# Fitting a nanobody to a DUF4279 protein

The surface this nanobody covers runs from a helix, through a loop, onto a strand of a DUF4279 domain-containing protein from Flavobacteriales. All structures here are models, so read every effect on binding as a prediction.

Target sequence: MDYNTNIKITFSIFGCSFDPNDFTLLLGIVPTNIWVEGELIPNNKKNKKREESAWEYSVHSSTVYFEEVSDKLVAVFKEKMSLVDNYINEINHLTIKFDIVLEIIEEQGIVLYFNKSFLNMVNELNAEIEVDTYILKSE

Starting nanobody: QLQLVESGGGLVQAGGSLRLSCTASGSANGMGWFRQGPGKEREFVAYILFINDYEYYADSVKGRFTISRDNAKNTLYLQMNSLKSEDTAVYYCAANDEDSGIFDVWGKGTRVTVSS

Co-folded model of the target and the binder:
Amino acid sequence: MDYNTNIKITFSIFGCSFDPNDFTLLLGIVPTNIWVEGELIPNNKKNKKREESAWEYSVHSSTVYFEEVSDKLVAVFKEKMSLVDNYINEINHLTIKFDIVLEIIEEQGIVLYFNKSFLNMVNELNAEIEVDTYILKSE
Amino acid sequence: QLQLVESGGGLVQAGGSLRLSCTASGSANGMGWFRQGPGKEREFVAYILFINDYEYYADSVKGRFTISRDNAKNTLYLQMNSLKSEDTAVYYCAANDEDSGIFDVWGKGTRVTVSS
């Protein structure tokens, strides 16, 4: 088993009355996941439907350096930020979120270095950040 | 490096059917079909995401074309039914490089001609 520290960042847009396919085509960016409001949630015994649409893009790497992962994410959107910002501002009640998942090998340290390019992206999109931390045992 | 090779194009009569294939030599989050008709800009046809097989179609082909894939063969298909003369185009397979996220890997295209 590969026991490495892993960092994953997911950029997410959620909301009602928003078609995530328009976002894909506007940007030419292939999301890592997508669903549409009203679709059945897969493998749900209660036949629940999605209450919101979502567009998600995730990057990840085996590294202790947060900026190596955040730079990849920023690079995907670098030339598209005006389009993203304009689209989001035209649709009310969208939630913009960056989910950071840290899987840290026990006894390793990690520094969350939020560089200016990442912080500018978060601020421009008026987004929220959530960090989930998991400590993995070393072998 | 991700590479895409299309096949299956040809001449078909209006109302007929044709199936295009695209074989990929690498990993992607999803793949799609685009087309360029004579004297026109390249336009979107359909795409599919690999994580959940989510499908999306341009309005002009919805109900007539079906996108699908065979993961074991790393192959994308476009089943085209009820073909019209306006479907005449070079059809391109496209995918993202996993690191770039953009539809930036393209095949050479395969020509479809629909005769009346």
């Amino acid at each position: 088993m590969d026991y490495n520290t892993n960092i994953k960042i997911t950029f997410s847009i959620f909301g009602c009355s928003f078609d995530p396919n328009d976002f894909t085509l506007l940007l030419g960016i292939v999301p890592t996941n997508i669903w549409v409001e009203g679709e059945l949630i897969p493998n749900n015994k209660k036949n629940k439907k999605r209450e919101e649409s979502a567009w998600e893009y995730s990057v990840h790497s085996s590294t202790v350096y947060f900026e190596e992962v955040s730079d990849k994410l920023v690079a995907v959107f670098k030339e598209k930020m005006s389009l993203v910002d304009n689209y989001i501002n035209e649709i009310n009640h969208l939630t913009i979120k960056f989910d950071i998942v840290l899987e840290i090998i026990e006894e390793q340290g990690i520094v969350l270095y939020f560089n200016k390019s990442f912080l500018n992206m978060v601020n421009e999109l008026n987004a929220e950040i959530e960090v989930d931390t998991y400590i993995l045992k070393s072998e | 490096q991700l590479q895409l090779v299309e096949s299956g194009g040809g001449l078909v009569q209006a109302g007929g059917s044709l199936r295009l294939s695209c074989t990929a030599s690498g990993s992607a989050n999803g793949m799609g079909w685009f087309r360029q008709g004579p004297g026109k800009e390249r336009e979107f046809v359909a795409y599919i995401l690999f994580i959940n097989d989510y499908e999306y179609y341009a309005d002009s082909v919805k109900g007539r074309f079906t996108i699908s894939r065979d993961n074991a063969k790393n192959t994308l298909y476009l089943q085209m039914n009820s073909l019209k003369s306006e479907d005449t185009a070079v059809y391109y397979c496209a995918a993202n490089d996993e690191d770039s996220g953009i539809f930036d890997v393209w095949g050479k295209g395969t020509r479809v001609t629909v005769s009346s």

Numbering is sequential along each chain, with no antibody scheme. On the target, the helix presents N21, T24 and L25, the loop spans G28 to P31, and the strand carries N33 and I34. Each trial mutates the best design so far, called the parent.

## The target loop and helix

Trial 1 makes E55T+G101P. Binder E55 has no stable contact, while the G101 backbone hydrogen-bonds to target Y57 and the V30 backbone. Predicted affinity increases, and both mutations are kept. P101 retains the V30 bond and packs against target Y57 and V76, although binder N96 loosens from V30. Proline may add nonpolar contact while stiffening the binder loop, but its effect is not separated from that of T55, which stays off the interface.

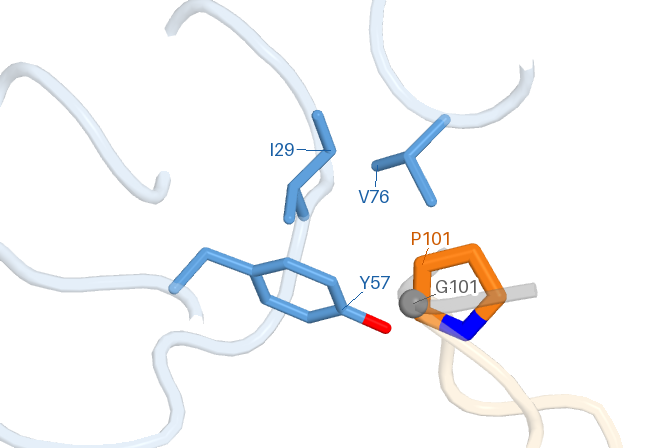
G101P near target I29, Y57 and V76, with the old residue gray, the new one orange and target residues blue. In every panel, a dashed line is a polar contact in that particular model; the text counts only contacts that most of the models share.

Trial 2 tries Y47S+F103V. Binder Y47 hydrogen-bonds to target N21 and T24, and F103 rests on target V30. Predicted affinity decreases sharply, and the complex cannot be modeled reliably. Shrinking both aromatics plausibly removes support from helix and loop at once.

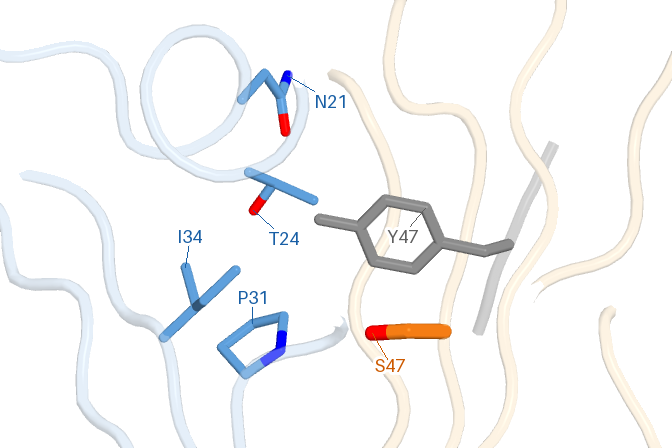
Y47S beside target N21, T24, P31 and I34.

## The tyrosines around target N21

In trial 3, Y54Q+I102T replaces a tyrosine that hydrogen-bonds to target N21 and lies against N21, I34 and V36, plus an isoleucine that grazes target G28 and V30. The result is a large decrease in predicted affinity, with no dependable pose. Losing the ring between helix and strand is a possible cause, though neither mutation is isolated.

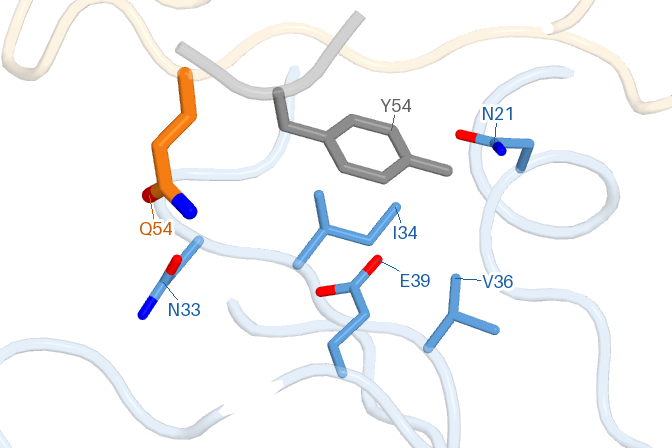
Y54Q with target N21, I34 and V36.

Y56R, trial 4, changes a ring that sits against target N21 and L25. Predicted affinity decreases steeply. No trustworthy pose emerges, but a flexible, charged arginine probably covers the leucine poorly.

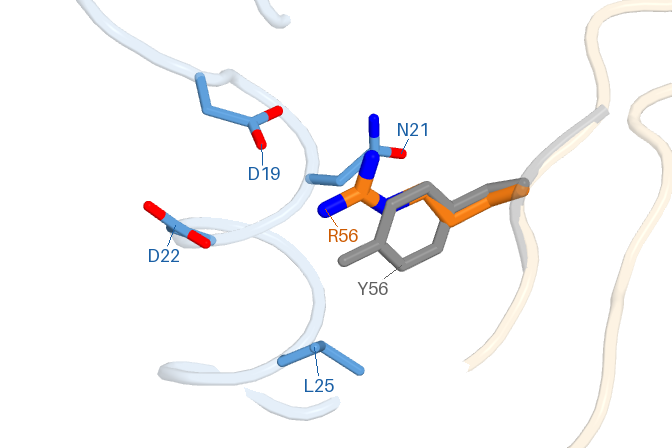
Y56R overlaid on the parent's pose, near target D19, N21, D22 and L25.

Trial 5, Y56F+N96R, alters the same ring and an asparagine that only brushes target V30. Here predicted affinity decreases. F56 preserves the ring's contacts, R96 packs on target V30 and hydrogen-bonds to the V30 and P31 backbone, and binder D99 reaches target T32. However, binder Y47 loses its bond to N21. That loss, or the cost of partly burying a charge, may outweigh the gains.

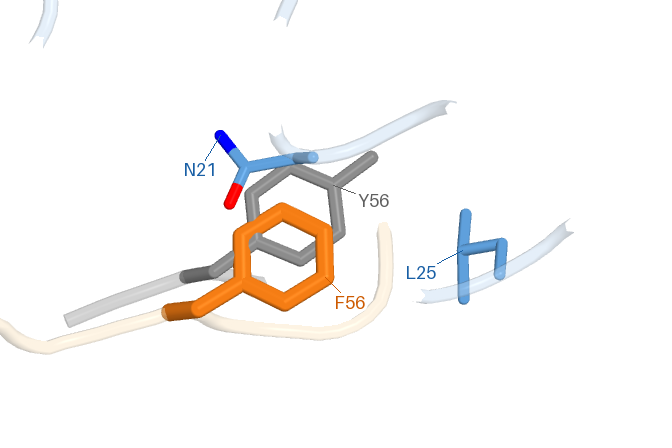
Y56F next to target N21 and L25.

Trial 6 makes Y54V alone, at the tyrosine spanning target N21, I34 and V36. Predicted affinity decreases greatly, and the binder's placement becomes uncertain. Valine is hydrophobic, but it lacks the hydroxyl and presumably the reach to join helix and strand.

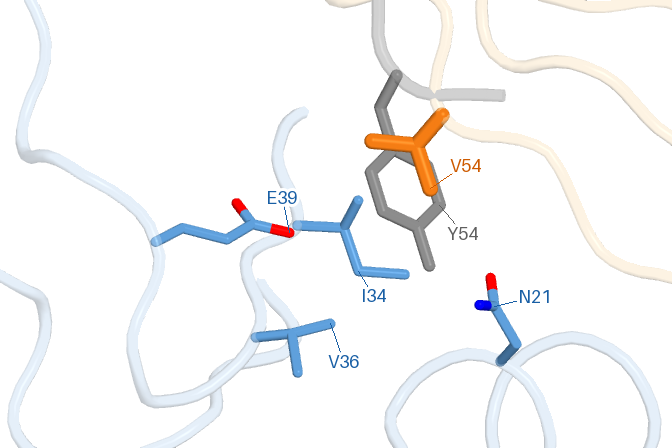
Y54V facing target N21, I34, V36 and E39.

Trial 7 isolates Y47S, at the tyrosine bonded to target N21 and T24. A decrease in predicted affinity follows. Serine makes no lasting contact, probably because it is too short, though binder N96 settles onto target V30. The loss is milder than in trial 2, suggesting that F103V adds damage there.

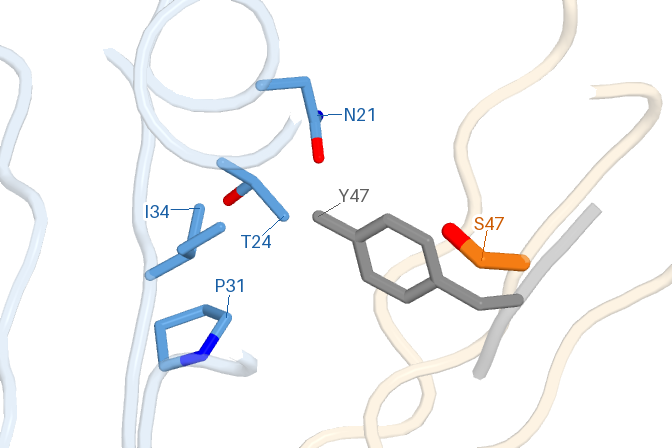
Y47S among target N21, T24, P31 and I34.

## Across the helix, loop and strand

Trial 8 combines Y56F+I102L, at the ring on target N21 and L25 and the isoleucine skimming target G28 and V30. Predicted affinity is essentially unchanged, so the parent stays. F56 packs as before, L102 meets target I29, and binder N96 contacts V30. The Y56 hydroxyl looks dispensable, which points toward N96R in trial 5, unless L102 is masking a cost.

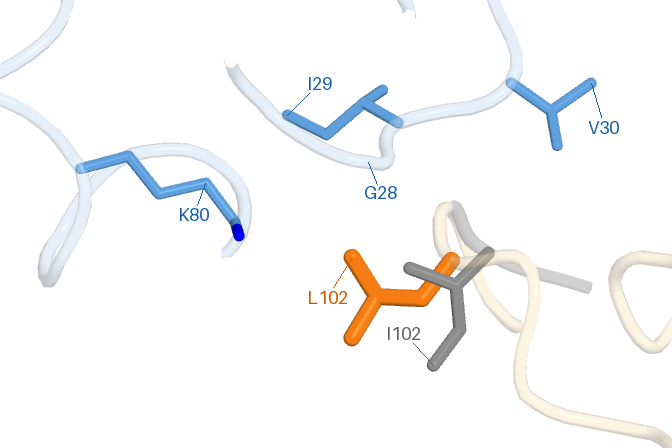
I102L near target G28, I29, V30 and K80.

Trial 9, Y47I+I102T, replaces the tyrosine bonded to target N21 and T24 along with that same loosely placed isoleucine. Predicted affinity increases, making this the parent. I47 hardly reaches T24, but T102 packs against target G28. Binder F103 gains a backbone bond to G28, Y56 bonds to target D22, and N96 meets V30, while binder N52 loses its bond to target N33. A closer fit along the loop may compensate for reduced contact at position 47.

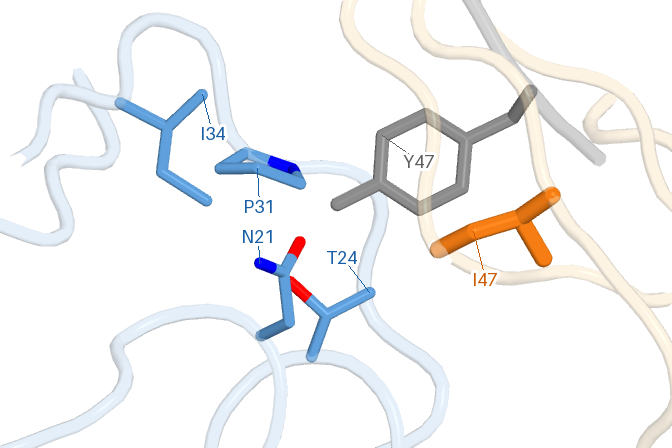
Y47I beside target N21, T24, P31 and I34.

Trial 10 enlarges two rings with Y54W+Y56W. In this parent, Y54 lies on target I34 and V36, while Y56 touches target N21 and L25 and bonds to D22. Predicted affinity decreases. W54 adds target E39, and W56 bonds to N21 and reaches I34 but leaves L25 and D22. Binder T102 gains target I29, and I51 loses N33. The bulkier rings seem to trade useful contacts for less useful ones.

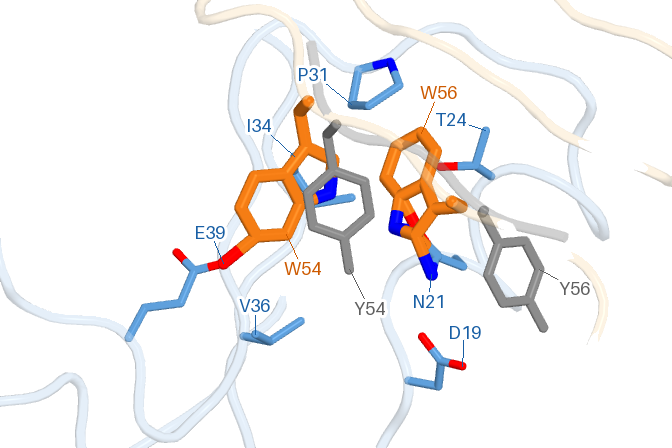
Y54W+Y56W with target N21, I34, V36 and E39.

In trial 11, I47Y returns tyrosine to a position where isoleucine just brushes target T24. Predicted affinity increases, and the mutation is carried forward. Y47 hydrogen-bonds to target N21 and T24 and packs against both and L25, apparently outweighing the loss of binder Y56's bond to D22 and I51's contact with N33. This parent differs from the trial 1 design only by I102T, so threonine earns the credit for trial 9.

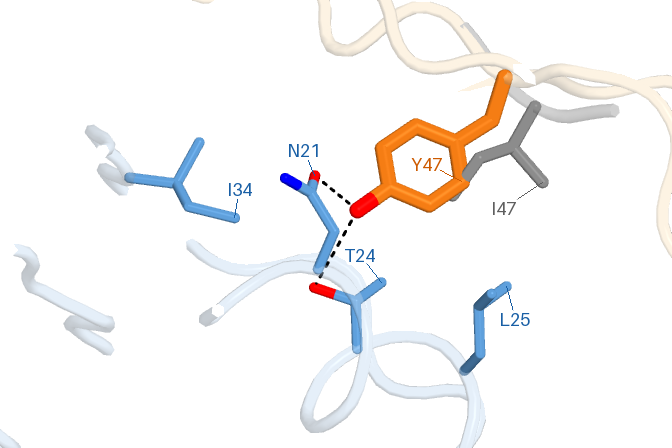
I47Y against target N21, T24, L25 and I34.

Trial 12 tests F103H. The phenylalanine covers target G28 and V30 and forms a backbone hydrogen bond with G28. Predicted affinity decreases sharply, leaving no reliable pose. Histidine is smaller and more polar, likely a poor match for a glycine and valine surface.

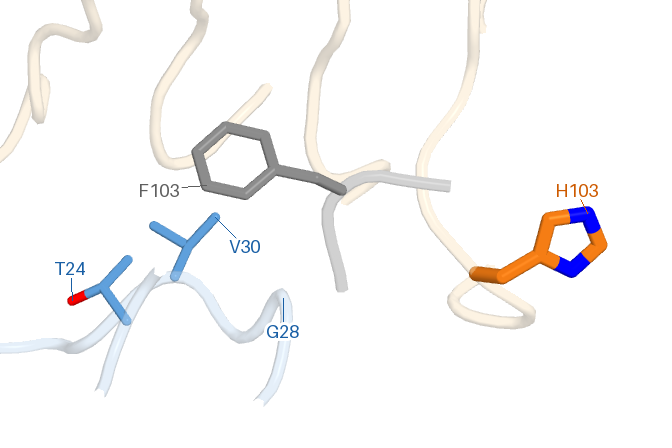
F103H overlaid on the parent's pose, near target T24, G28 and V30.

Trial 13, Y47N+Y54L, changes both tyrosines that bond to target N21, with Y47 also engaging T24 and L25, and Y54 touching I34. The decrease in predicted affinity is large. N47 keeps only the N21 bond and L54 only the I34 contact. Binder N52 gains a bond to the I34 backbone and F103 reaches T24, while Y56 loses a bond to target D19. Each replacement appears to do just part of a tyrosine's job.

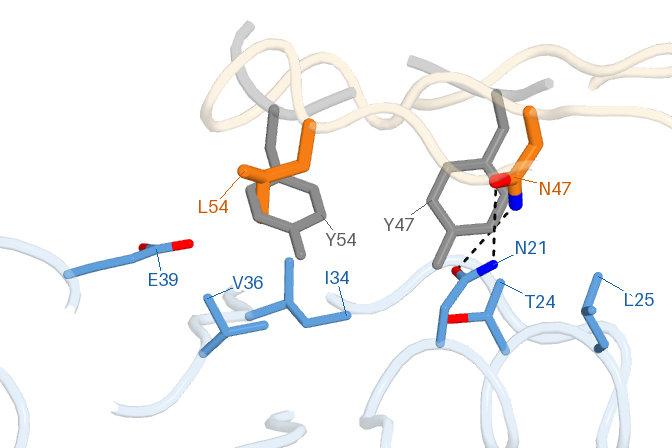
Y47N+Y54L with target N21, T24, L25 and I34.

## The target strand and adjoining loop

Trial 14 makes L49I, where the leucine touches target P31. Predicted affinity increases, and I49 joins the parent. It contacts both P31 and I34, while binder I51 regains target N33 and Y54 regains V36, although Y56's bond to target D19 is lost. Branching closer to the backbone may fit the start of the strand better.

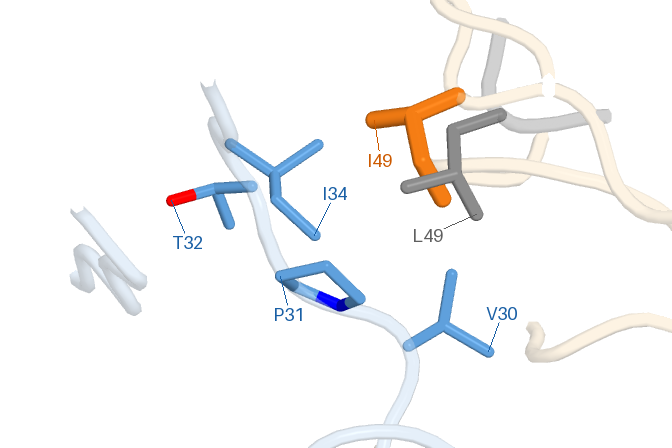
L49I beside target V30, P31, T32 and I34.

F103W, trial 15, enlarges the ring over target G28 and V30. Predicted affinity holds about level, and the parent keeps phenylalanine. Tryptophan retains the packing and backbone bond, and binder N29 gains a bond to the V30 backbone. The site seems to accept a larger aromatic without rewarding it.

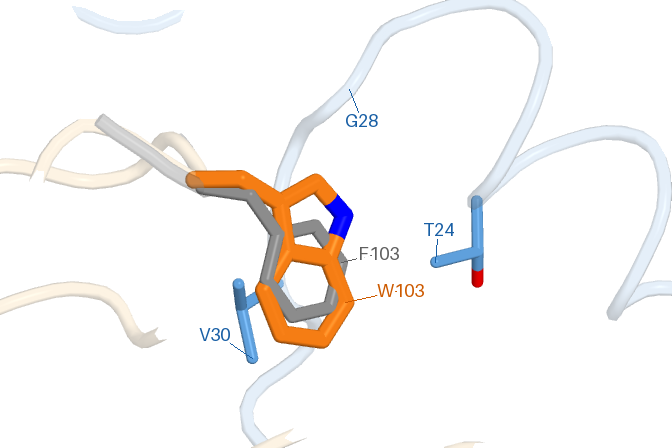
F103W over target T24, G28 and V30.

Trial 16 introduces N52L+Y54V. Binder N52 lightly touches target N33 and P42, while Y54 bonds to target N21 and covers I34 and V36. Predicted affinity decreases heavily, with no convincing pose. Y54V alone behaves similarly in trial 6, so little can be inferred about N52L.

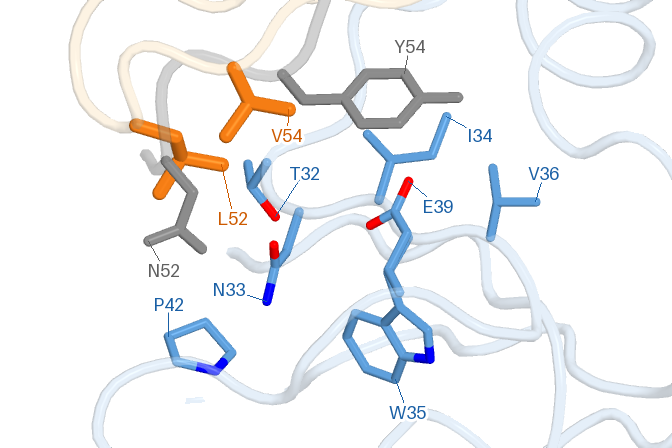
N52L+Y54V near target N33, I34, V36 and P42.

Trial 17 makes T102L, at the threonine resting on target G28 and I29. Predicted affinity decreases, so threonine stays. Leucine keeps I29 but loses G28, suggesting that a compact side chain sits closer to this loop.

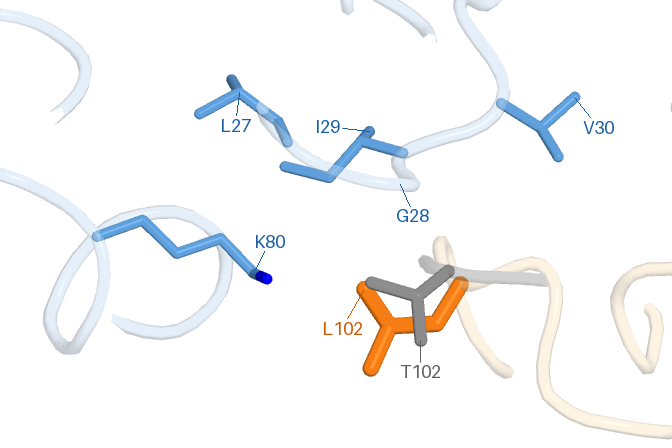
T102L alongside target G28, I29, V30 and K80.

## What this surface favors

The best design comes from trial 14 and carries L49I+E55T+G101P+I102T, with a large increase in predicted affinity over the start.

Final nanobody: QLQLVESGGGLVQAGGSLRLSCTASGSANGMGWFRQGPGKEREFVAYIIFINDYTYYADSVKGRFTISRDNAKNTLYLQMNSLKSEDTAVYYCAANDEDSPTFDVWGKGTRVTVSS

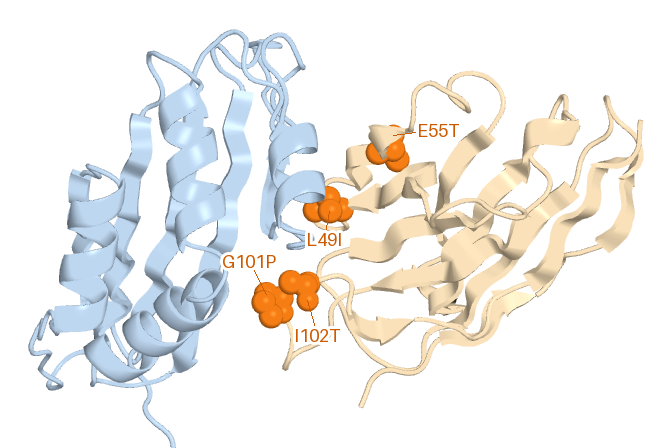
The final complex, with the target pale blue, the binder pale orange and side chains that differ from the start as orange spheres.

At the target helix, the predictions favor tyrosines at binder positions 47 and 54, each combining ring packing with a hydrogen bond to target N21. Binder position 56 suits tyrosine, and probably phenylalanine. Toward the strand, isoleucine at binder position 49 fits target P31 and I34.

Along the target loop, they favor binder P101 (tested only with E55T), a compact threonine at 102, and phenylalanine or tryptophan at 103, with backbone hydrogen bonds to target G28 and V30 preserved.

The predictions argue against shrinking binder Y47 or Y54, and against arginine at 56, leucine at 102 or histidine at 103. Paired tryptophans at 54 and 56 and, less certainly, arginine at 96 are also disfavored, even though they make new contacts.